Designing an antibody Fv against a bacterial GIY-YIG domain-containing protein

An aspartate sits in a loop near the end of the target, a bacterial GIY-YIG domain-containing protein, with a glycine on one side and a run of hydrophobic residues on the other. The antibody Fv followed here is modelled against this loop and the helix before it. All structures and binding effects described are computed predictions, and experiments might show something different.

Target sequence: MSQWFIYMVRTAKGALYTGITTDVARRFSEHQAGAPKGARSLRGKGPLELVFSVETADRATASKLEWQIKQWPRRQKEALIRGDVILPVSSRDAGV

Starting design: VH: QVQLQESGPGLVKPSETLSLTCTVSGFSVSDRGWHWVRQAPGKGLEWLGVIDGGGLTVYNTPFTSRLTISVDTSKNQFSLKLSSVTAADTAVYYCARLYQEALDHWGQGTLVTVSS VL: EIVLTQSPDFQSVTPKEKVTITCRASQSVSLNLHWYQQKPDQSPKLLIKHASTLHSGIPSRFSGSGSGTDFTLTINSLEAEDAATYYCQQGNYYPLTFGQGTKLEIK

Folding the sequences together gives this model.
Amino acid sequence: MSQWFIYMVRTAKGALYTGITTDVARRFSEHQAGAPKGARSLRGKGPLELVFSVETADRATASKLEWQIKQWPRRQKEALIRGDVILPVSSRDAGV
Amino acid sequence: QVQLQESGPGLVKPSETLSLTCTVSGFSVSDRGWHWVRQAPGKGLEWLGVIDGGGLTVYNTPFTSRLTISVDTSKNQFSLKLSSVTAADTAVYYCARLYQEALDHWGQGTLVTVSS
Amino acid sequence: EIVLTQSPDFQSVTPKEKVTITCRASQSVSLNLHWYQQKPDQSPKLLIKHASTLHSGIPSRFSGSGSGTDFTLTINSLEAEDAATYYCQQGNYYPLTFGQGTKLEIK
Repeated sequence: MSQWFIYMVRTAKGALYTGITTDVARRFSEHQAGAPKGARSLRGKGPLELVFSVETADRATASKLEWQIKQWPRRQKEALIRGDVILPVSSRDAGV
Repeated sequence: QVQLQESGPGLVKPSETLSLTCTVSGFSVSDRGWHWVRQAPGKGLEWLGVIDGGGLTVYNTPFTSRLTISVDTSKNQFSLKLSSVTAADTAVYYCARLYQEALDHWGQGTLVTVSS
Repeated sequence: EIVLTQSPDFQSVTPKEKVTITCRASQSVSLNLHWYQQKPDQSPKLLIKHASTLHSGIPSRFSGSGSGTDFTLTINSLEAEDAATYYCQQGNYYPLTFGQGTKLEIK
């Protein structure tokens, strides 16, 4: 089974982008390179900084958390980046 | 310097509610995870739950029906209520701060005894 | 729930000896594994965060290593004041969990 990650990127102006991937280093390099693989919303917004990543139990968990984090106020996202709050990620227990 | 101090009654009768407050000084309760951990006499550490500065709570599974953690930012405090206590809830209760994913500051701890 | 199993449960050691305590996680916690020291009648004290990062003010005789599921706390040249119970704790998944503890006594 592929390992899934949730991650955040900070733009030069300080905006935050949340995504999921199986390979954070590759995906971040794609964002830095821009078109065609980098996210449209990040193009021209460099320099980019990878500011958060964590492994999740599976793709479904990563997707759910991505949707939830995108709705968070900025202060909560910043607290997560600092490690001052913990993402509510369940363990990778099969069938739980 | 950051300090955490637990306060509350040290004796609680069975079936009643255990209520504790952690007073934080030297740091704001906003935008951090604030944790409760307990330790029964002679036993290991048991995580109870967390509240963040935005009011989001997560409770350990055995406590979800009995535990409430709250924060009062105006008093720079966070609190624990554990309802329907039994002798099994007798423990030293600690409050702690999450910093860089670890619990870097702990209160002194307060013993709560559940007895008739 | 992530179960953390420490070994040994108890060890009696002489000052100046090297002590090794292990922590094994039931699932990978990456580097999100922390070590605490608890002396009798005191609250826990953070020693090491993220497997190997020494917390501010902790003596250099303490070190940590590992990733994933297997972690080690090492005390080089044990001091008498190191008599305590040691706990590992994972912070990767809720609920946060602690190992059962390793009690060190000094002869």

Numbering runs sequentially along each chain and follows no antibody scheme. Binder residues are marked VH or VL, and all others belong to the target. Each variant is compared with the parent sequence, the best design up to that point.

1. VH Gly33, in CDR-H1, shares a backbone hydrogen bond with the loop aspartate, Asp84, while VH Leu98, in CDR-H3, rests against Asp84, Val85 and Ile86. Is predicted binding gained or reduced with VH glycine 33 to tyrosine and VH leucine 98 to valine? Prediction: Reduced, so the parent sequence stays. The variant cannot be placed reliably on the target. A ring may crowd the close backbone approach, or valine may fall short of the loop, but the pair does not separate these effects.

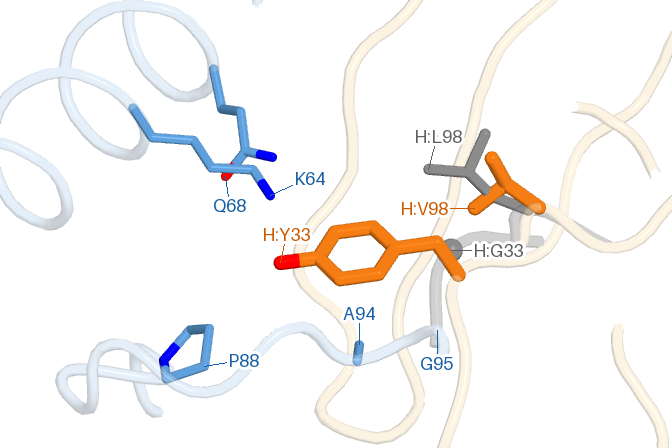
VH glycine 33 to tyrosine and leucine 98 to valine, with the old binder overlaid on the new pose, old side chains gray, new ones orange, and target Lys64, Gln68 and Pro88 blue. In every panel, a dashed line is a polar contact in that particular model; the discussion ignores those that don't recur across predictions.

2. VH Glu101, in CDR-H3, lies against Gly83, and their backbones are hydrogen bonded. Is modelled complex formation favoured or disfavoured by VH glutamate 101 to leucine? Prediction: Disfavoured. The resulting pose is too uncertain to read. Leucine could make the same backbone bond, so the parent's contacts do not explain the loss.

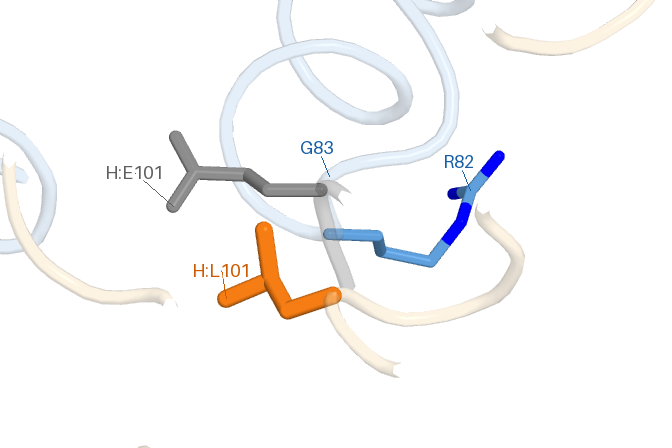
VH glutamate 101 to leucine, with target Arg82 and Gly83.

3. VH Leu98 spans the loop from Asp84 to Ile86. In the computational model, does VH leucine 98 to asparagine tighten or loosen the complex? Prediction: It loosens the complex. No dependable arrangement emerges. Asparagine branches much as leucine does, but its polar amide is probably a poor partner for Val85 and Ile86.

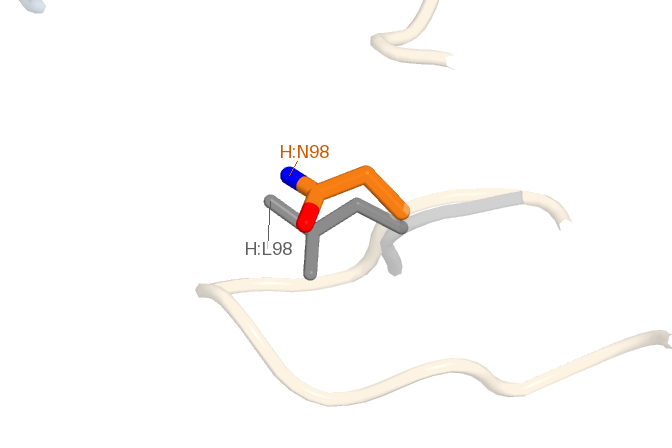
VH leucine 98 to asparagine, with the old binder overlaid on the new pose.

4. The same leucine, against the same stretch of loop, can be exchanged for its isomer. Is predicted binding gained or reduced with VH leucine 98 to isoleucine? Prediction: Reduced. The new contacts are uncertain. Isoleucine is also hydrophobic but branches nearer the backbone, which suggests that shape matters here as well as hydrophobicity.

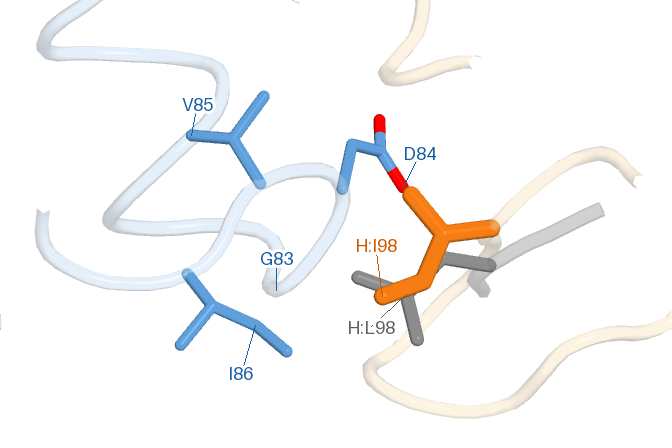
VH leucine 98 to isoleucine, with target Gly83, Asp84, Val85 and Ile86.

5. Between them, VH Leu98 and VH Glu101 cover Gly83 through Ile86. Is modelled complex formation favoured or disfavoured by VH leucine 98 to asparagine with VH glutamate 101 to glutamine? Prediction: Disfavoured. The binder has no well-defined position. Since the asparagine is already unfavourable alone, this variant says little about the glutamine.

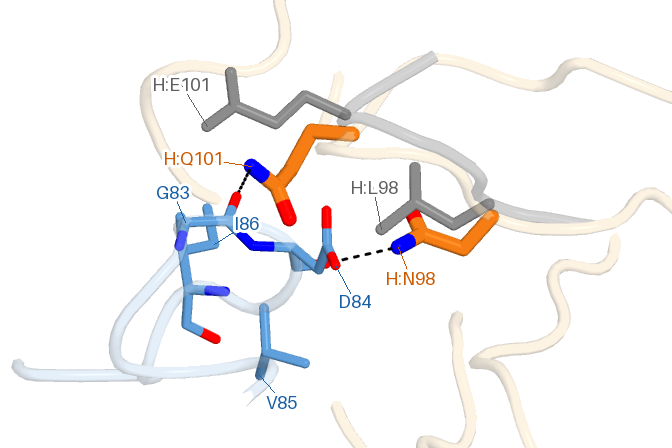
VH leucine 98 to asparagine and glutamate 101 to glutamine, with target Gly83 through Ile86 and the old binder overlaid on the new pose.

6. VL Gln27, in CDR-L1, only grazes Ser91, Arg92 and Asp93. VL Tyr94, in CDR-L3, lies against Ile86 and Pro88, hydrogen bonds through its hydroxyl to the Ile86 backbone, and pairs its own backbone with that of Val89. Do VL glutamine 27 to methionine and VL tyrosine 94 to phenylalanine tighten or loosen the computed complex? Prediction: They loosen it. Losing the hydroxyl is a plausible cause, although the pose is unreliable and the methionine may contribute.

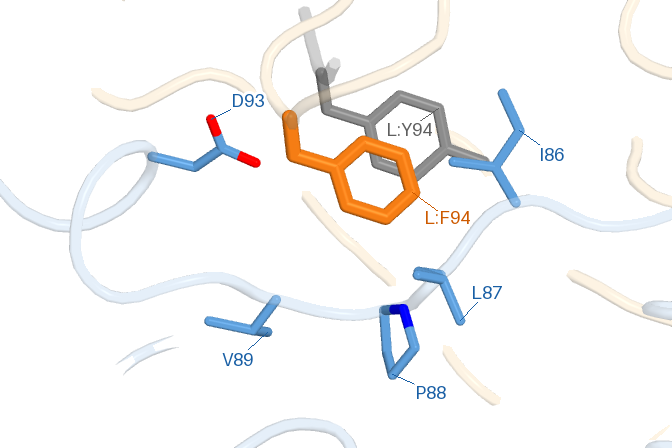
VL tyrosine 94 to phenylalanine, with target Ile86, Leu87, Pro88, Val89 and Asp93.

7. VH Gly33 has no side chain, and its backbone comes close enough to bond with that of Asp84. Is predicted binding gained or reduced with VH glycine 33 to phenylalanine? Prediction: Reduced. No trustworthy contacts can be assigned. Both variants with a ring here fare worse, consistent with there being little room for one.

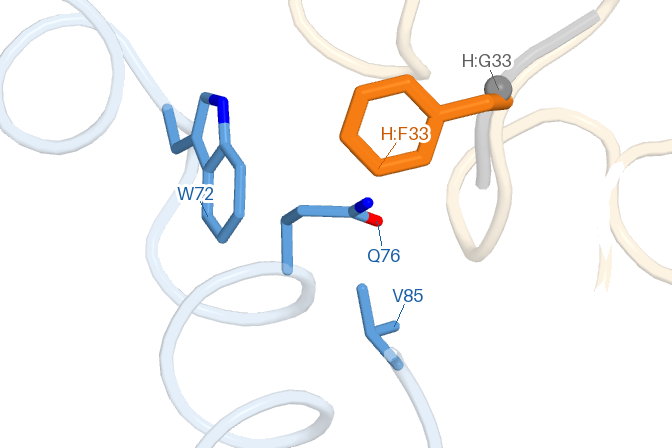
VH glycine 33 to phenylalanine, with target Trp72, Gln76 and Val85 and the old binder overlaid on the new pose.

8. VH Gln100, in CDR-H3, uses its backbone to hydrogen bond with Gly83 and Asp84, and VL Tyr93, in CDR-L3, lies along Val89, Ser90 and Ser91. Is modelled complex formation favoured or disfavoured by VH glutamine 100 to tyrosine with VL tyrosine 93 to arginine? Prediction: Disfavoured, and the starting design remains the parent sequence. With the geometry unresolved and both chains altered, neither substitution can be singled out from this variant.

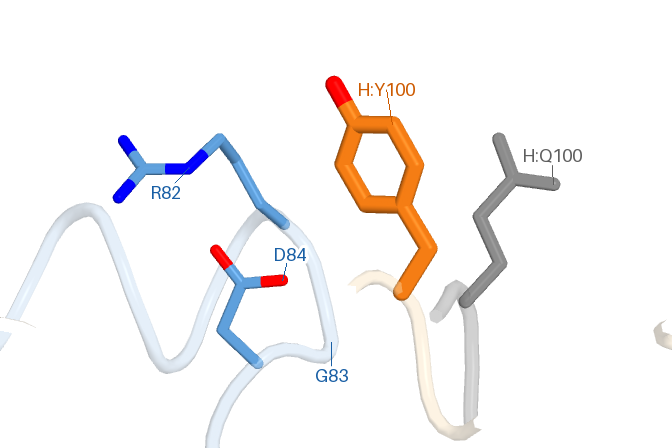
VH glutamine 100 to tyrosine, with target Arg82, Gly83 and Asp84.

9. VL Tyr93 covers Val89 through Ser91, and its neighbour VL Tyr94 engages Ile86, Pro88 and Val89. In the model, do VL tyrosine 93 to valine and VL tyrosine 94 to histidine tighten or loosen the complex? Prediction: They loosen it. The binder's placement is again doubtful. Histidine, like phenylalanine, lacks the hydroxyl that reaches the Ile86 backbone, but the valine could also be responsible.

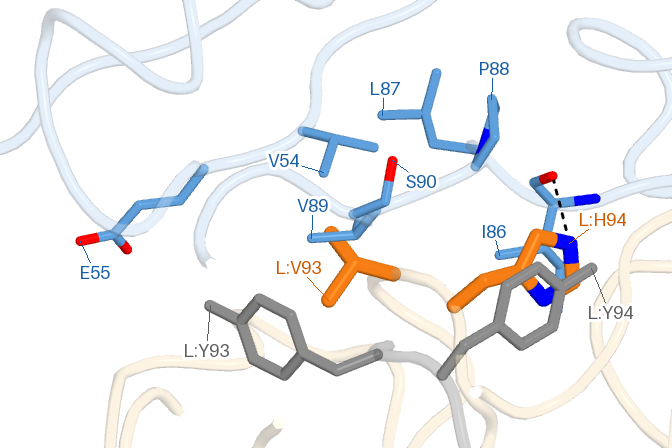
VL tyrosine 93 to valine and tyrosine 94 to histidine, with target Val54, Glu55 and Ile86 through Ser90.

10. VL Tyr93 sets a large ring against Val89, Ser90 and Ser91. Is predicted binding gained or reduced with VL tyrosine 93 to serine? Prediction: Gained, and this variant becomes the parent sequence. The serine makes no lasting contact with the target. VL Glu1 loses its hydrogen bonds to Ser91 and Asp93, VL Ile2 leaves Ser91, and VH Thr61 gains a hydrogen bond to Arg92. Removing the ring may let the target's tail settle differently, though the contacts alone do not explain the gain.

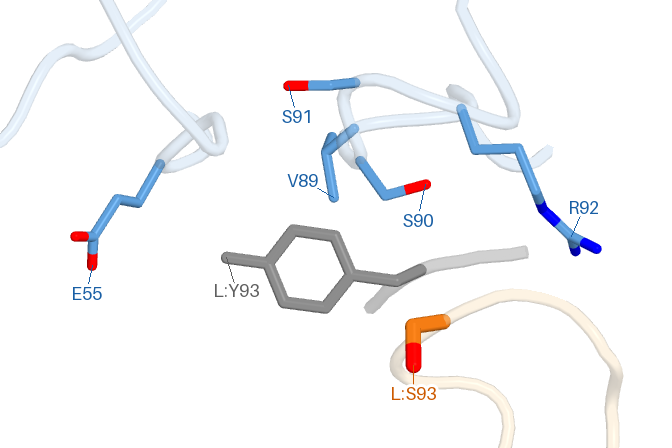
VL tyrosine 93 to serine, with target Glu55 and Val89 through Arg92.

11. The backbone of VH Gln100 holds Gly83 and Asp84. Is modelled complex formation favoured or disfavoured by VH glutamine 100 to tyrosine alone, in the new parent sequence? Prediction: Strongly disfavoured, so the glutamine stays. The model finds no convincing pose. A bulky ring may distort CDR-H3 or obstruct its approach, which could also account for variant 8. A residue that bonds through its backbone is not necessarily free to change.

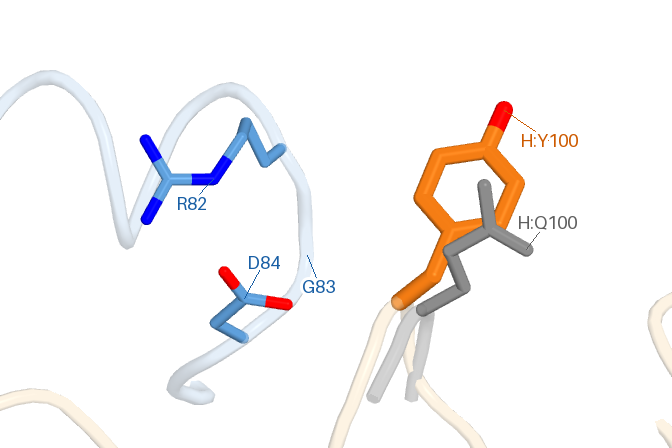
VH glutamine 100 to tyrosine, shown with target Arg82, Gly83 and Asp84.

12. VH Tyr99, in CDR-H3, just brushes Gly83 and Asp84, and VL Gly91, in CDR-L3, scarcely reaches Ile86. Do VH tyrosine 99 to arginine and VL glycine 91 to threonine tighten or loosen the computed complex? Prediction: They tighten it, and both are carried forward. VH Arg99 remains marginal, while VL Thr91 sits against Ile86. VL Leu96 also meets Ile86, as it does in the starting design, and the bond from VH Thr61 to Arg92 disappears. Better coverage of the hydrophobic Ile86 is a likely reason, although the threonine is not tested alone.

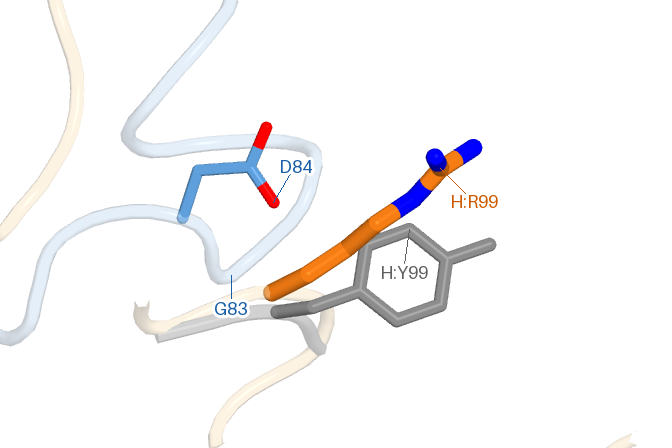
VH tyrosine 99 to arginine, with target Gly83 and Asp84.

13. VH Arg32, in CDR-H1, lies against Asp84 and forms a salt bridge with it, but is also near the like charge of Arg82. VL Ser93 has no regular partner. Is predicted binding gained or reduced with VH arginine 32 to tyrosine and VL serine 93 to arginine? Prediction: Gained, and both enter the parent sequence. VH Tyr32 stays against Asp84 without the salt bridge. VL Arg93 contacts Val89 and hydrogen bonds to the backbone of Glu55, in a target strand, while VL Leu96 loses touch with Ile86. Relief of charge repulsion, the new reach to the strand, or both may outweigh the losses.

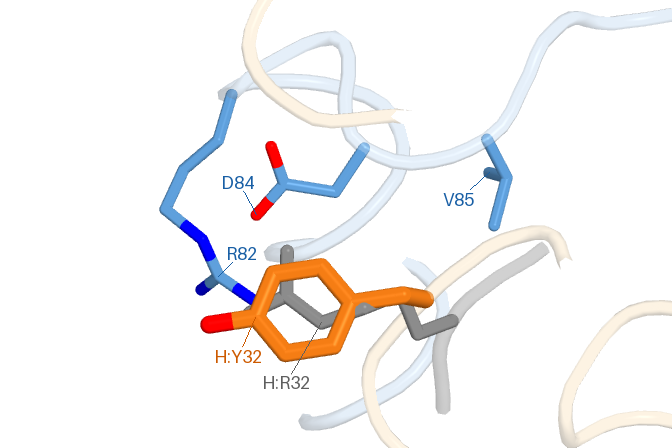
VH arginine 32 to tyrosine, with target Arg82, Asp84 and Val85.

14. VH Gly53, in CDR-H2, makes only glancing contact with Gln76 on the target helix. Is modelled complex formation favoured or disfavoured by VH glycine 53 to lysine? Prediction: Strongly disfavoured, and the parent sequence is kept. The lysine lies against Arg75 and Ala79, bringing its positive charge close to that of Arg75. The hydrogen bonds from VH Gly33 to Asp84 and from VH Asp52 to Gln76 are lost. Repulsion and added bulk probably disturb the neighbouring contacts.

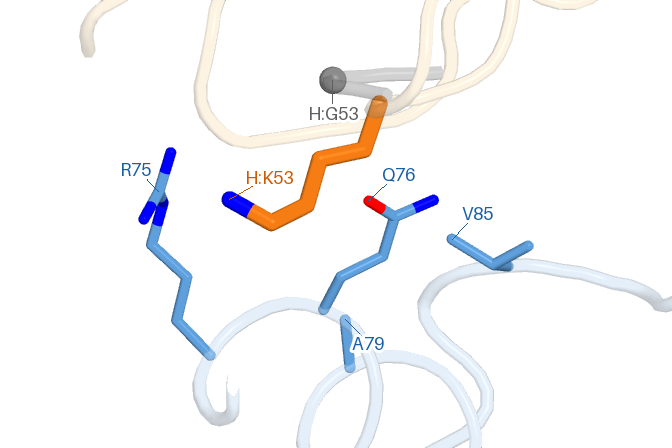
VH glycine 53 to lysine, with target Arg75, Gln76, Ala79 and Val85.

15. VH Gly54, also in CDR-H2, skims Gln76, and VH Arg99 is at the fringe of Gly83 and Asp84. In the model, do VH glycine 54 to phenylalanine and VH arginine 99 to tyrosine tighten or loosen the complex? Prediction: Neither; modelled binding is about the same, and the parent sequence stays. VH Phe54 covers Arg75, Gln76 and Ala79, but VH Asp52 loses its hydrogen bond to Gln76, and VH Tyr99 remains peripheral. The added contact may offset the lost bond, or the two substitutions may offset each other.

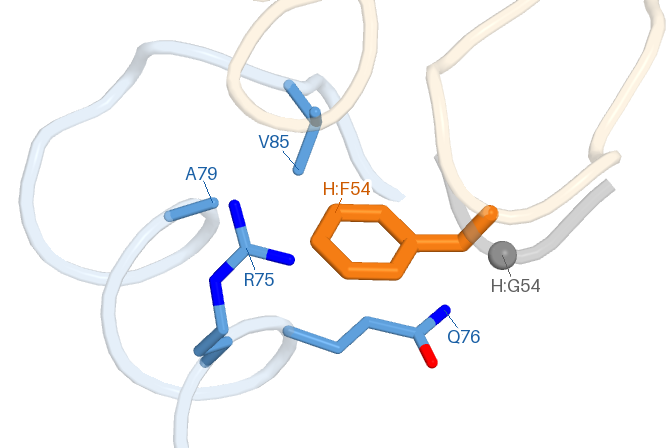
VH glycine 54 to phenylalanine, with target Arg75, Gln76, Ala79 and Val85.

The best design overall is variant 13, which has a confidently modelled interface and is predicted to be far better than the start. It differs from the start by VH arginine 32 to tyrosine, VH tyrosine 99 to arginine, VL glycine 91 to threonine and VL tyrosine 93 to arginine.

Final design: VH: QVQLQESGPGLVKPSETLSLTCTVSGFSVSDYGWHWVRQAPGKGLEWLGVIDGGGLTVYNTPFTSRLTISVDTSKNQFSLKLSSVTAADTAVYYCARLRQEALDHWGQGTLVTVSS VL: EIVLTQSPDFQSVTPKEKVTITCRASQSVSLNLHWYQQKPDQSPKLLIKHASTLHSGIPSRFSGSGSGTDFTLTINSLEAEDAATYYCQQTNRYPLTFGQGTKLEIK

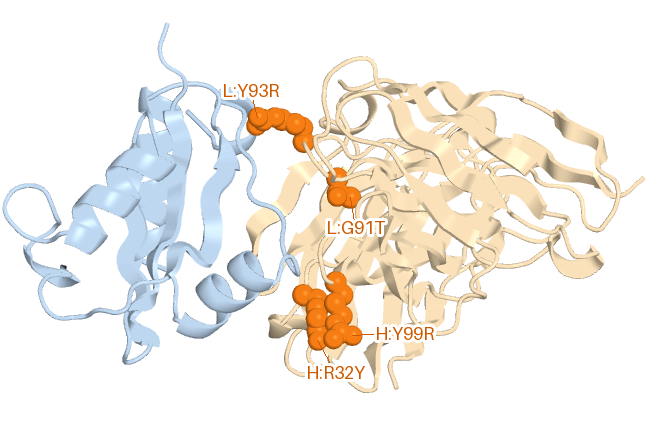
The whole final complex, with the target pale blue, the binder pale orange and the side chains that differ from the start as orange spheres.

The predictions favour a binder that holds the target loop from Gly83 to Val89 by both its backbone and its hydrophobic side chains. VH Gly33, VH Gln100 and VH Glu101 supply the backbone hydrogen bonds around Gly83 and Asp84, and are best left as they are. VH position 98 favours leucine, apparently for its shape as well as its nonpolar surface. VL position 94 appears to suit tyrosine, whose ring meets Ile86 and Pro88 while its hydroxyl bonds to the target backbone. VH Leu56 adds contact with Pro88, and on the helix VH Asp31 forms a salt bridge with Arg75 and VH Asp52 hydrogen bonds to Gln76.

Around this core, the predictions favour a neutral ring at VH position 32, a small branched side chain at VL position 91 and a long hydrogen bond donor at VL position 93, although each comes from a paired substitution and the value of VH Arg99 is unresolved. They argue against rings at VH positions 33 and 100, asparagine or isoleucine at VH position 98, leucine at VH position 101, and a long, positively charged side chain at VH position 53, next to the target's Arg75.